Side-chain replacements in a minibinder against 3-dehydroquinate dehydratase

The target is 3-dehydroquinate dehydratase from Clostridia: MKNVIIKQTILGQGMPKICAPLVETDYESLIHRAASFTGQPVDIAEWRADWFDSILEPDTLDQVLPGLESALKDIPLLFTFRTQREGGHLSASLPAYRSLAERAICSGHVHLVDLELFSGDDMIRETVDLAHRHQVSVILSNHDFAATPKEEEILRRLHHMEDLGADIAKIAVMPQSAGDVLTLLSATHKASQSLSCPLITMSMKGTGLISRLSGEVFGSCLTFGSVKEASAPGQIEVGKLKEFLTAIHENL

The starting design is a minibinder of 67 residues: MEKRYFAHRLEYQGYNAYFIFDEDGDLVAYFAVALDDDAEAERQLAKYGASVTPEGRAKFARYFVGV

This is the structural model for those sequences.
């Protein structure tokens, strides 16, 4: 398995790393929130740019990214525009989606970029090539809010991400039962044995919470938490998350 | 005392997925219906006295931000 190394963060070995999302809608609140990550157990910050009110305006990325990277100090920055099709906030045409990814990659301020698997193979291959020329790592991602696919379909999607040049393959699925959580975990373990890139996998909701804690056992390298909120619905505060991950690590 | 519920709708791969949240932002139910089956969607939403609203969208976004 090839580890992905960004600054002091190693993805693909040891304890799963902690990602905290940034969903602020304006520059000042975004920078303030990003600055609050310093000193917290956050290994990667994800800017969910689909929540940023002016994101589609021509100058926004150039105006935001330098200050955002500066506010995060040594924390790697993941740029994500999550499309509405996969649970995101703002709608964008495919050309606009592609343009945002390319501009983030070329900015020099972004360390990782998220590309959705279902955005088109040719566009993905071209954008992965661009990212690698700019020393940006690519997470290929897929989100199924309606169901958990069969294990073989989960594996097919993860292998497809690797075939397209993903540095990290990511899938999140919706469980309808504990059996669906087992399906996701089984697929994770099998993918960790067959893929050469690190994995990020999760089963959603409270039913799927164990999948967000158990990545060191099953082969998921990153999990998500919230900074300085009481345990928000659907999210675990990063301090508590670190406690769970550490307890598992210390008893392996 | 009457509990309040909030709904969000997401179209995904040929159907509508609905997400029902309580006042605390916890996900209490979800269901998926065919895109053309408005009657089933209305029946399920009625169980909670819920409609698709900006508040439901905000709860969905906060609940699922970390995926």
């Amino acid at each position: 398995m090839k580890n992905v190394i960004i600054k002091q963060t190693i993805l693909g070995q040891g304890m799963p790393k902690i990602c905290a999302p940034l969903v602020e809608t304006d520059y000042e609140s975004l920078i303030h929130r990003a600055a609050s990550f310093t000193g917290q157990p956050v290994d990667i910050a994800e800017w969910r740019a689909d929540w940023f009110d002016s994101i589609l305006e021509p100058d926004t990325l150039d105006q935001v990214l330098p200050g955002l990277e500066s506010a995060l100090k040594d924390i790697p920055l993941l740029f994500t525009f999550r499309t509405q099709r996969e649970g995101g906030h703002l709608s964008a045409s495919l050309p606009a989606y592609r343009s945002l990814a390319e501009r983030a990659i070329c900015s020099g301020h972004v360390h990782l970029v998220d590309l959705e698997l279902f955005s088109g193979d040719d566009m993905i291959r071209e954008t992965v090539d661009l990212a690698h020329r700019h020393q940006v790592s690519v997470i290929l991602s897929n989100h199924d809010f309606a169901a958990t696919p069969k294990e073989e379909e989960i594996l097919r999607r993860l292998h497809h991400m690797e075939d397209l040049g993903a540095d990290i393959a990511k899938i999140a699925v919706m469980p309808q039962s504990a059996g669906d959580v087992l399906t996701l975990l089984s697929a994770t373990h099998k993918a960790s044995q067959s893929l050469s890139c690190p994995l990020i996998t999760m089963s959603m909701k409270g039913t799927g919470l164990i999948s967000r804690l158990s990545g060191e056992v099953f082969g998921s390298c990153l999990t998500f938490g919230s900074v300085k909120e009481a345990s928000a619905p659907g999210q675990i505060e990063v301090g508590k998350l670190k406690e769970f991950l550490t307890a598992i690590h210390e008893n392996l | 005392m009457e509990k309040r519920y909030f709904a969000h709708r997401l179209e995904y791969q040929g159907y509508n997925a609905y997400f029902i949240f309580d006042e605390d932002g916890d996900l209490v139910a979800y269901f998926a219906v065919a895109l053309d089956d408005d009657a089933e969607a209305e029946r399920q939403l009625a169980k909670y006295g819920a409609s698709v609203t900006p508040e439901g969208r905000a709860k969905f976004a906060r609940y699922f931000v970390g995926v």

Much of the site is formed by target loops. The binder's strands lie against target Phe145, Ala146 and Met174, while its second helix meets Trp51, Gly87, His89, Phe145 and Pro233. The binder's tail, Val65 to Val67, makes backbone hydrogen bonds to target Arg48, Arg212 and Lys170.

All structures and effects on binding described here are computational predictions, not measurements. Each trial makes a replacement in the current lead, the best design up to that point.

Trial 1 is G66A, in the binder's tail. Incorporating it is not expected to alter affinity. Alanine keeps the backbone hydrogen bond that glycine makes to target Arg212 and adds packing against Phe224 and Gln235, while binder Tyr12 loses a hydrogen bond elsewhere. There appears to be room for a methyl group, but no net reward. The starting design remains the current lead.

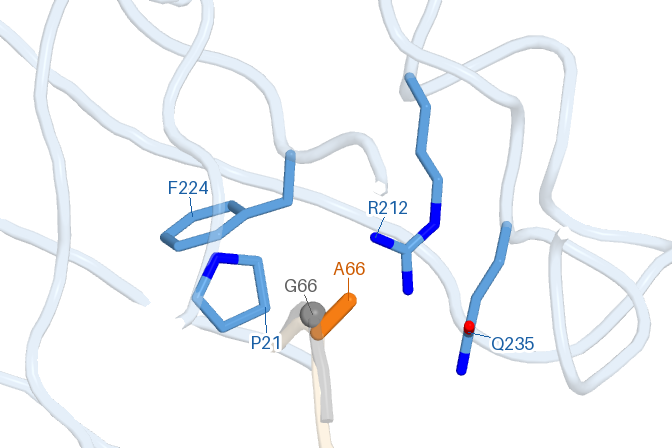
G66A beside target Pro21, Arg212, Phe224 and Gln235, with the old side chain gray, the new one orange and target residues blue. Dashes in these pictures mark polar contacts in a single prediction; a bond that most other predictions lack is treated as absent in the text.

In trial 2, Y12S in the binder's first strand produces tighter predicted binding than the current lead. Tyrosine rests on target Asp144 and hydrogen-bonds to the His143 backbone. Serine instead bonds to the backbone of target Phe145 and sits against Phe145 and Ala146. Next door, binder Gln13 now contacts target Asp144 and hydrogen-bonds to Arg157. A small polar residue probably lets both binder positions settle against this part of the target. Y12S is carried forward.

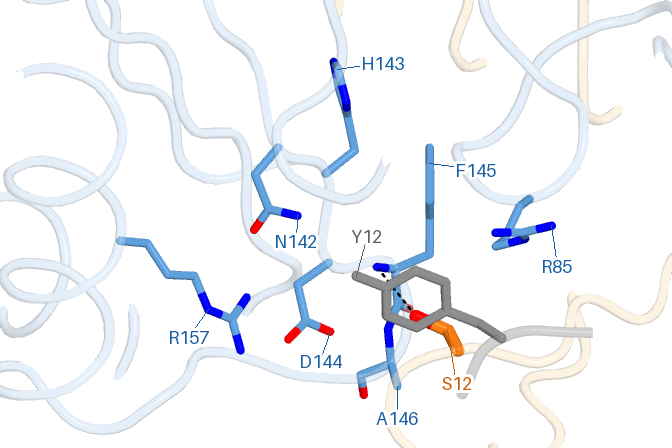
Y12S with target Arg85, Arg157 and the stretch from Asn142 to Ala146.

Trial 3 brings Y63R, in the binder's second helix, and the thing to know is that it weakens the modelled interaction. Tyrosine lies across target Pro233 and Gly234. Arginine still touches Pro233 and gains a hydrogen bond to its backbone, but leaves Gly234. A flat ring may cover this loop better than a flexible, charged chain does, so Tyr63 stays.

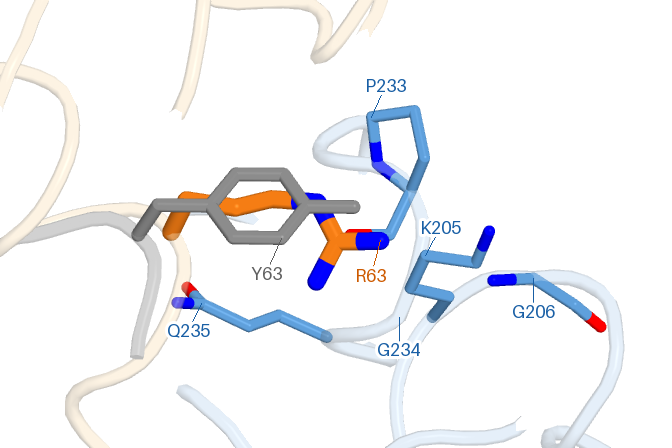
Y63R near target Lys205, Pro233, Gly234 and Gln235.

In the G66W variant of trial 4, the predicted interaction is weakened. Tryptophan keeps the bond to target Arg212, adds one to the Gly225 backbone, and presses against Pro21, Phe224, Gly225, Ser226 and Gln235. Farther away, binder Ser12 and Phe19 lose contacts. Since alanine is tolerated here, the large ring plausibly crowds the tail's space: touching more of the target need not mean fitting it better.

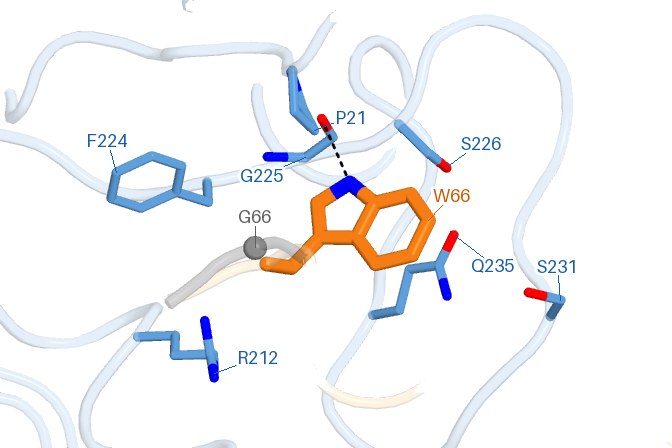
G66W among target Pro21, Arg212, Phe224, Gly225, Ser226 and Gln235.

Incorporating F60Y, in trial 5, is predicted to reduce affinity. Either ring at this helix position rests on target Gly87 and Phe145, and the only contact lost is between binder Ser12 and target Ala146. The contacts do not clearly explain the result. One possibility is that the added hydroxyl is partly shielded from water without gaining a hydrogen bond to the target. Phe60 is retained.

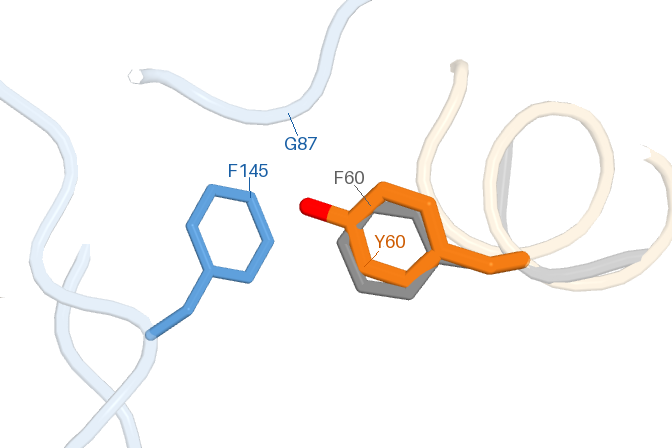
F60Y next to target Gly87 and Phe145.

In trial 6, V67Y at the binder's C terminus gives computed binding equivalent to that of the current lead. Valine contacts target His143 and Met202, with its backbone bonded to Lys170. Tyrosine keeps that bond, extends to target Ala172, Met204 and Arg212, and adds hydrogen bonds to His143, Lys205 and Arg212. The cost of burying a larger, more polar group may cancel these gains. Val67 stays.

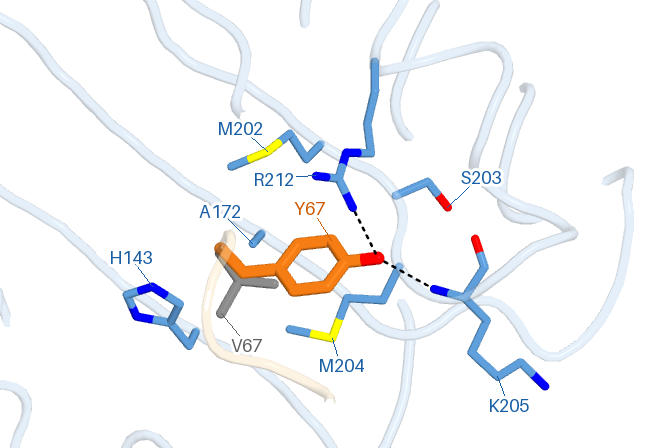
V67Y with target His143, Ala172, Met202, Met204, Lys205 and Arg212.

The main point about trial 7, Y30M in the binder's third strand, is that it leaves the predicted interaction about where it was. Tyrosine touches target Ala146 and Met174 and hydrogen-bonds to the Ala146 backbone, whereas methionine keeps only Met174. Binder Ser12 and Phe19 also lose the same contacts as in G66W, which suggests that those losses alone do not account for the tryptophan result. Methionine is not adopted.

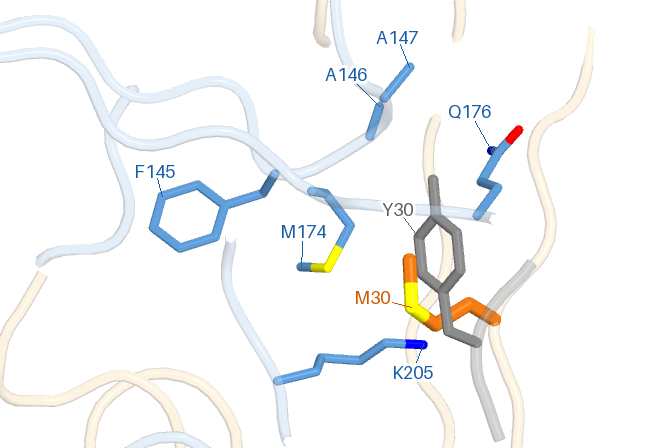
Y30M beside target Phe145, Ala146, Met174, Gln176 and Lys205.

In trial 8, the Y30I variant, the modelled interaction is preserved. Isoleucine likewise holds on to target Met174 and gives up Ala146. Binder Ser12 and Gln13 lose contacts, while Val67 gains some with target His143 and Met204. Position 30 seems not to need an aromatic ring, and the current lead is unchanged.

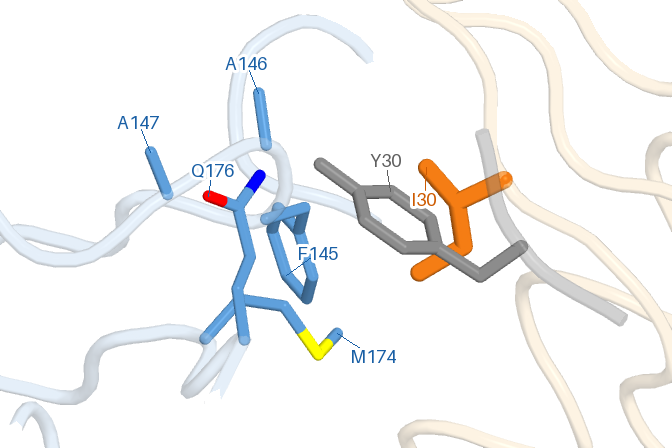
Y30I beside target Phe145, Ala146, Met174 and Gln176.

Trial 9 incorporates A61L in the binder's second helix, which is expected to boost affinity. Alanine already touches target Trp51 and His89, and leucine keeps both while reaching Gly88. Binder Tyr63 also picks up target Lys205. The longer nonpolar side chain probably fills space beside the two target rings that a methyl group leaves open. A61L joins Y12S in the current lead.

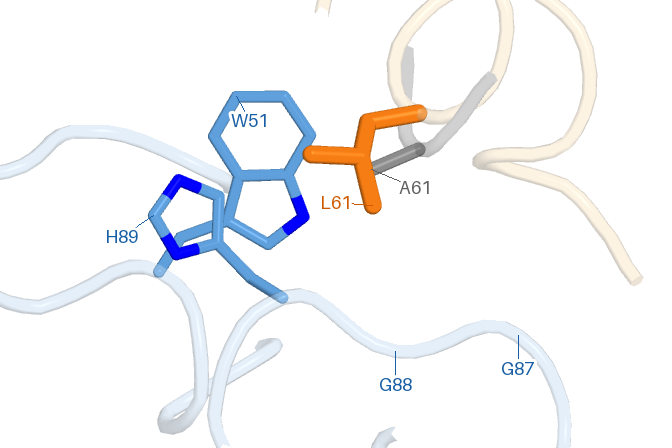
A61L with target Trp51, Gly87, Gly88 and His89.

Compared with this lead, G66N in trial 10 produces equivalent predicted binding. Asparagine retains the backbone bond to target Arg212, leans on Pro21 and Phe224, and hydrogen-bonds to Ser226, while binder Val65 slips off target Val23. Like alanine, it seems modest enough to fit without offering an advantage. Gly66 stays.

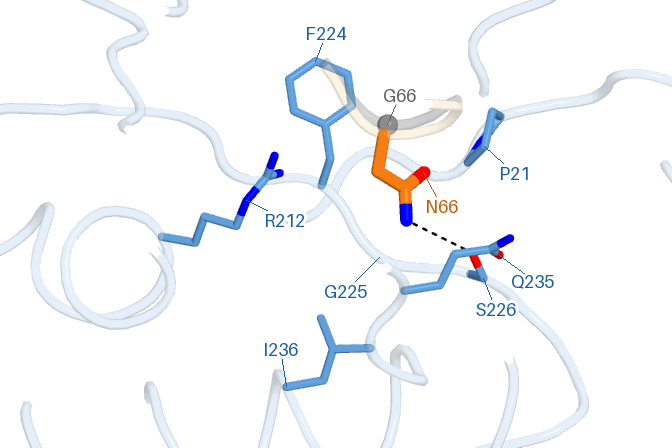
G66N among target Pro21, Arg212, Phe224 and Ser226.

What matters about D26F, in trial 11, is that it leaves the computed interaction essentially alone. Aspartate in this binder loop only grazes target Pro233, and phenylalanine makes fuller contact with it. Aromatic rings often pair well with proline, but this contact may be too peripheral to count. The replacement is not kept.

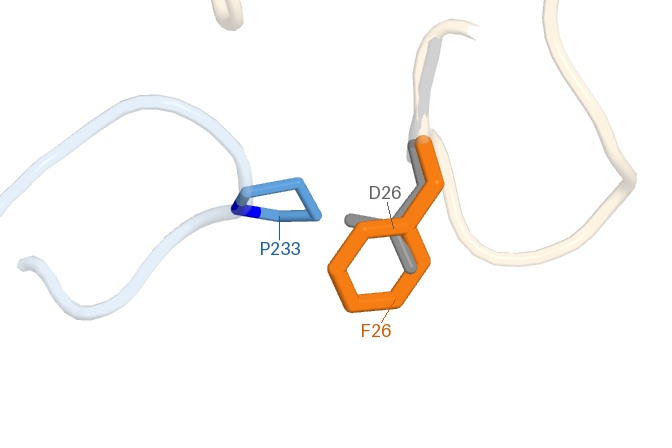
D26F next to target Pro233.

In the S12L variant of trial 12, the predicted interaction is greatly weakened. Leucine touches target Ala146 but loses serine's packing and hydrogen bond at Phe145. Binder Gln13 also parts from target Asp144 and Arg157. The likely problem is that a bulky hydrocarbon cannot satisfy the target's polar backbone and also displaces its own neighbor. Ser12 is retained.

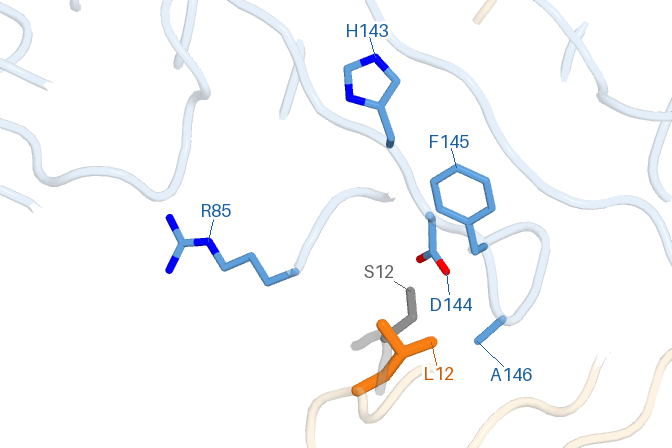
S12L with target Arg85, His143, Asp144, Phe145 and Ala146.

Incorporating D24E, in trial 13, is predicted to leave affinity about the same. Both aspartate and glutamate at this binder loop position lie at the very limit of contact with target Pro233. The extra methylene preserves the charge and finds no new partner, and the current lead stands.

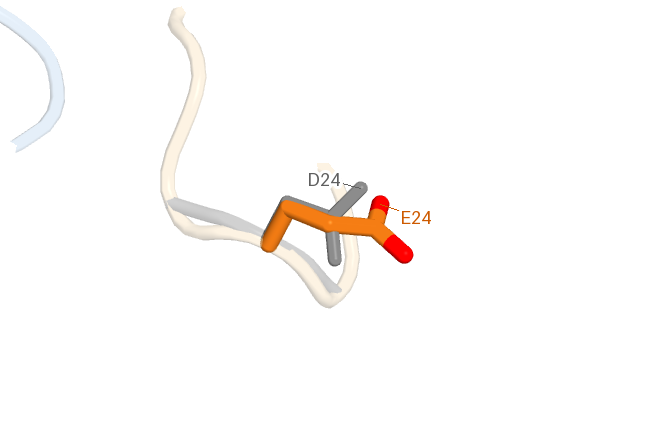
D24E, with no target residue near enough to be drawn.

In trial 14, S12V produces looser modelled binding than the current lead, though the drop is smaller than with leucine. Valine trades serine's contacts with target Phe145 for one with Ala146, and binder Gln13 again loses target Asp144 and Arg157. Even a compact nonpolar residue falls short, so serine's hydroxyl probably matters along with its size. Ser12 stays.

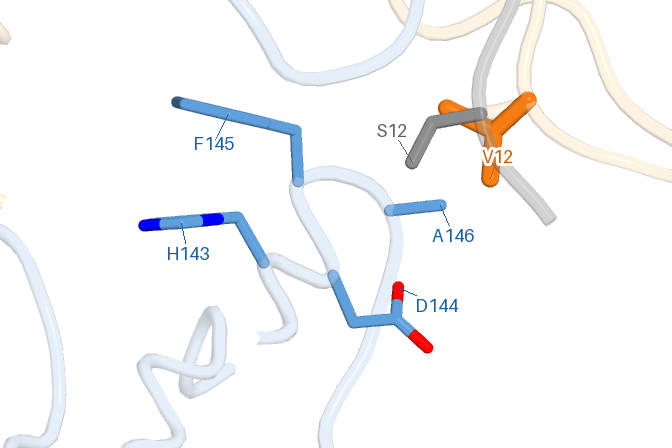
S12V with target His143, Asp144, Phe145 and Ala146.

The thing to know about trial 15, R62A in the binder's second helix, is that the predicted interaction hardly changes. In the current lead, arginine only brushes target Trp51 and Pro233. Alanine makes a hydrogen bond to target Gln235 through its backbone. The long charged side chain appears dispensable, but removing it brings no gain, and Arg62 remains.

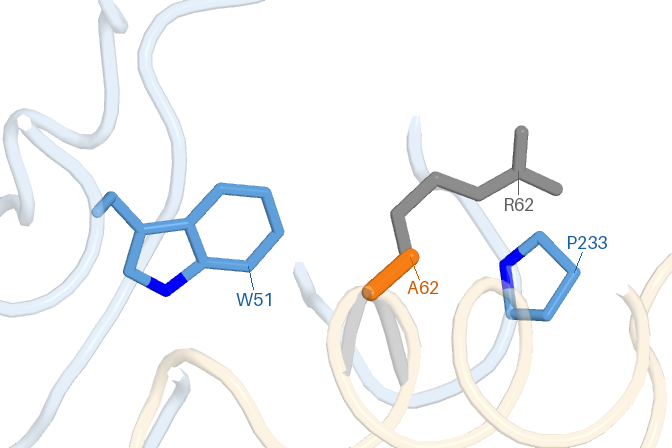
R62A near target Trp51 and Pro233.

In the Y30L variant of trial 16, the computed interaction is preserved. Tyrosine in the current lead bonds to the backbones of target Phe145 and Ala146 and touches Ala146, Met174 and Gln176. Leucine contacts only Met174. As with methionine and isoleucine, simple nonpolar packing seems to serve about as well as tyrosine's wider network. Leucine is not carried forward.

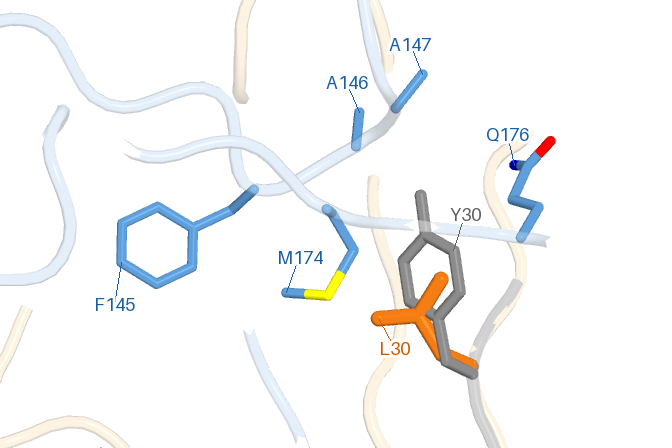
Y30L beside target Phe145, Ala146, Met174 and Gln176.

Incorporating Y30N, in trial 17, is predicted to raise affinity. Asparagine gives up tyrosine's bonds to target Phe145 and Ala146 but stays against Met174. It also contacts and hydrogen-bonds to target Lys205, while its backbone bonds to Gln176. Because the nonpolar replacements remove the ring without benefit, the gain plausibly comes from these new polar interactions. Y30N enters the current lead.

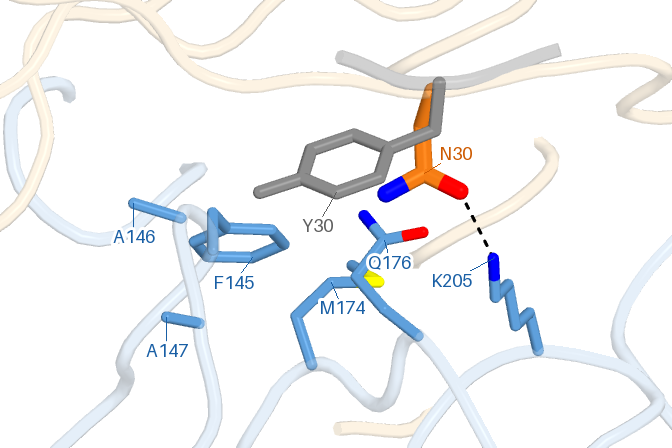
Y30N beside target Phe145, Ala146, Met174, Gln176 and Lys205.

In trial 18, R57Y in the binder's second helix gives predicted binding on a par with the current lead. Arginine hydrogen-bonds to the backbone of target His89. Tyrosine does too, and adds bonds to Gln84 and the Gly88 backbone, while binder Val65 loses target Trp51. The new bonds may do little more than replace bonds to water. Arg57 is kept.

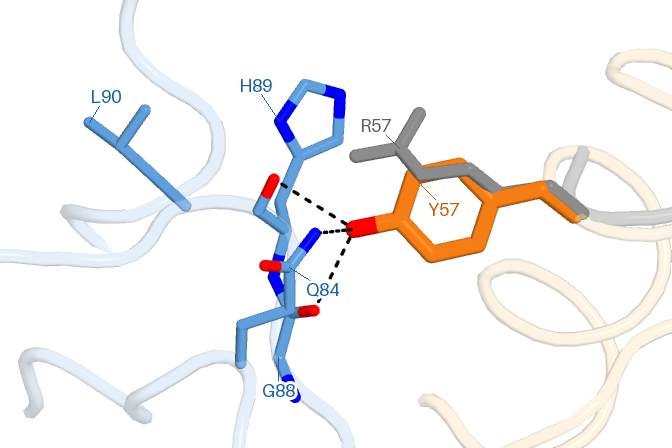
R57Y with target Gln84, Gly88, His89 and Leu90.

The best design of the series is Y12S+Y30N+A61L. It is predicted to bind far better than the starting design, and its interface is modelled with confidence.

Its sequence is: MEKRYFAHRLESQGYNAYFIFDEDGDLVANFAVALDDDAEAERQLAKYGASVTPEGRAKFLRYFVGV

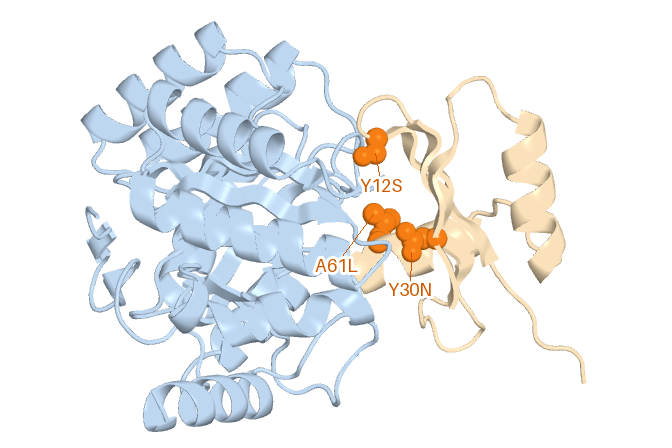
The whole final complex, with the target pale blue, the binder pale orange and the side chains that differ from the start as orange spheres.

Against this target, the predictions favor small polar side chains at two places on the binder's strands. Ser12 meets the backbone of target Phe145 and appears to let binder Gln13 reach target Asp144 and Arg157, while Asn30 engages target Met174, Gln176 and Lys205. On the binder's helix, they favor nonpolar or aromatic surfaces: Phe60 against target Gly87 and Phe145, Leu61 against target Trp51 and His89, and Tyr63 across target Pro233 and Gly234. Binder Leu10, Phe19 and Phe64 also surround target Phe145, although no trial varies them.

The binder's tail holds target Arg48, Arg212 and Lys170 through its backbone, with glycine, alanine or asparagine acceptable at position 66 and valine or tyrosine at 67. The replacements tried at binder positions 24, 26, 57 and 62 make little predicted difference. The choices to avoid, according to the predictions, are leucine or valine at 12, with tyrosine there also inferior to serine, along with tyrosine at 60, arginine at 63 and the bulk of tryptophan at 66.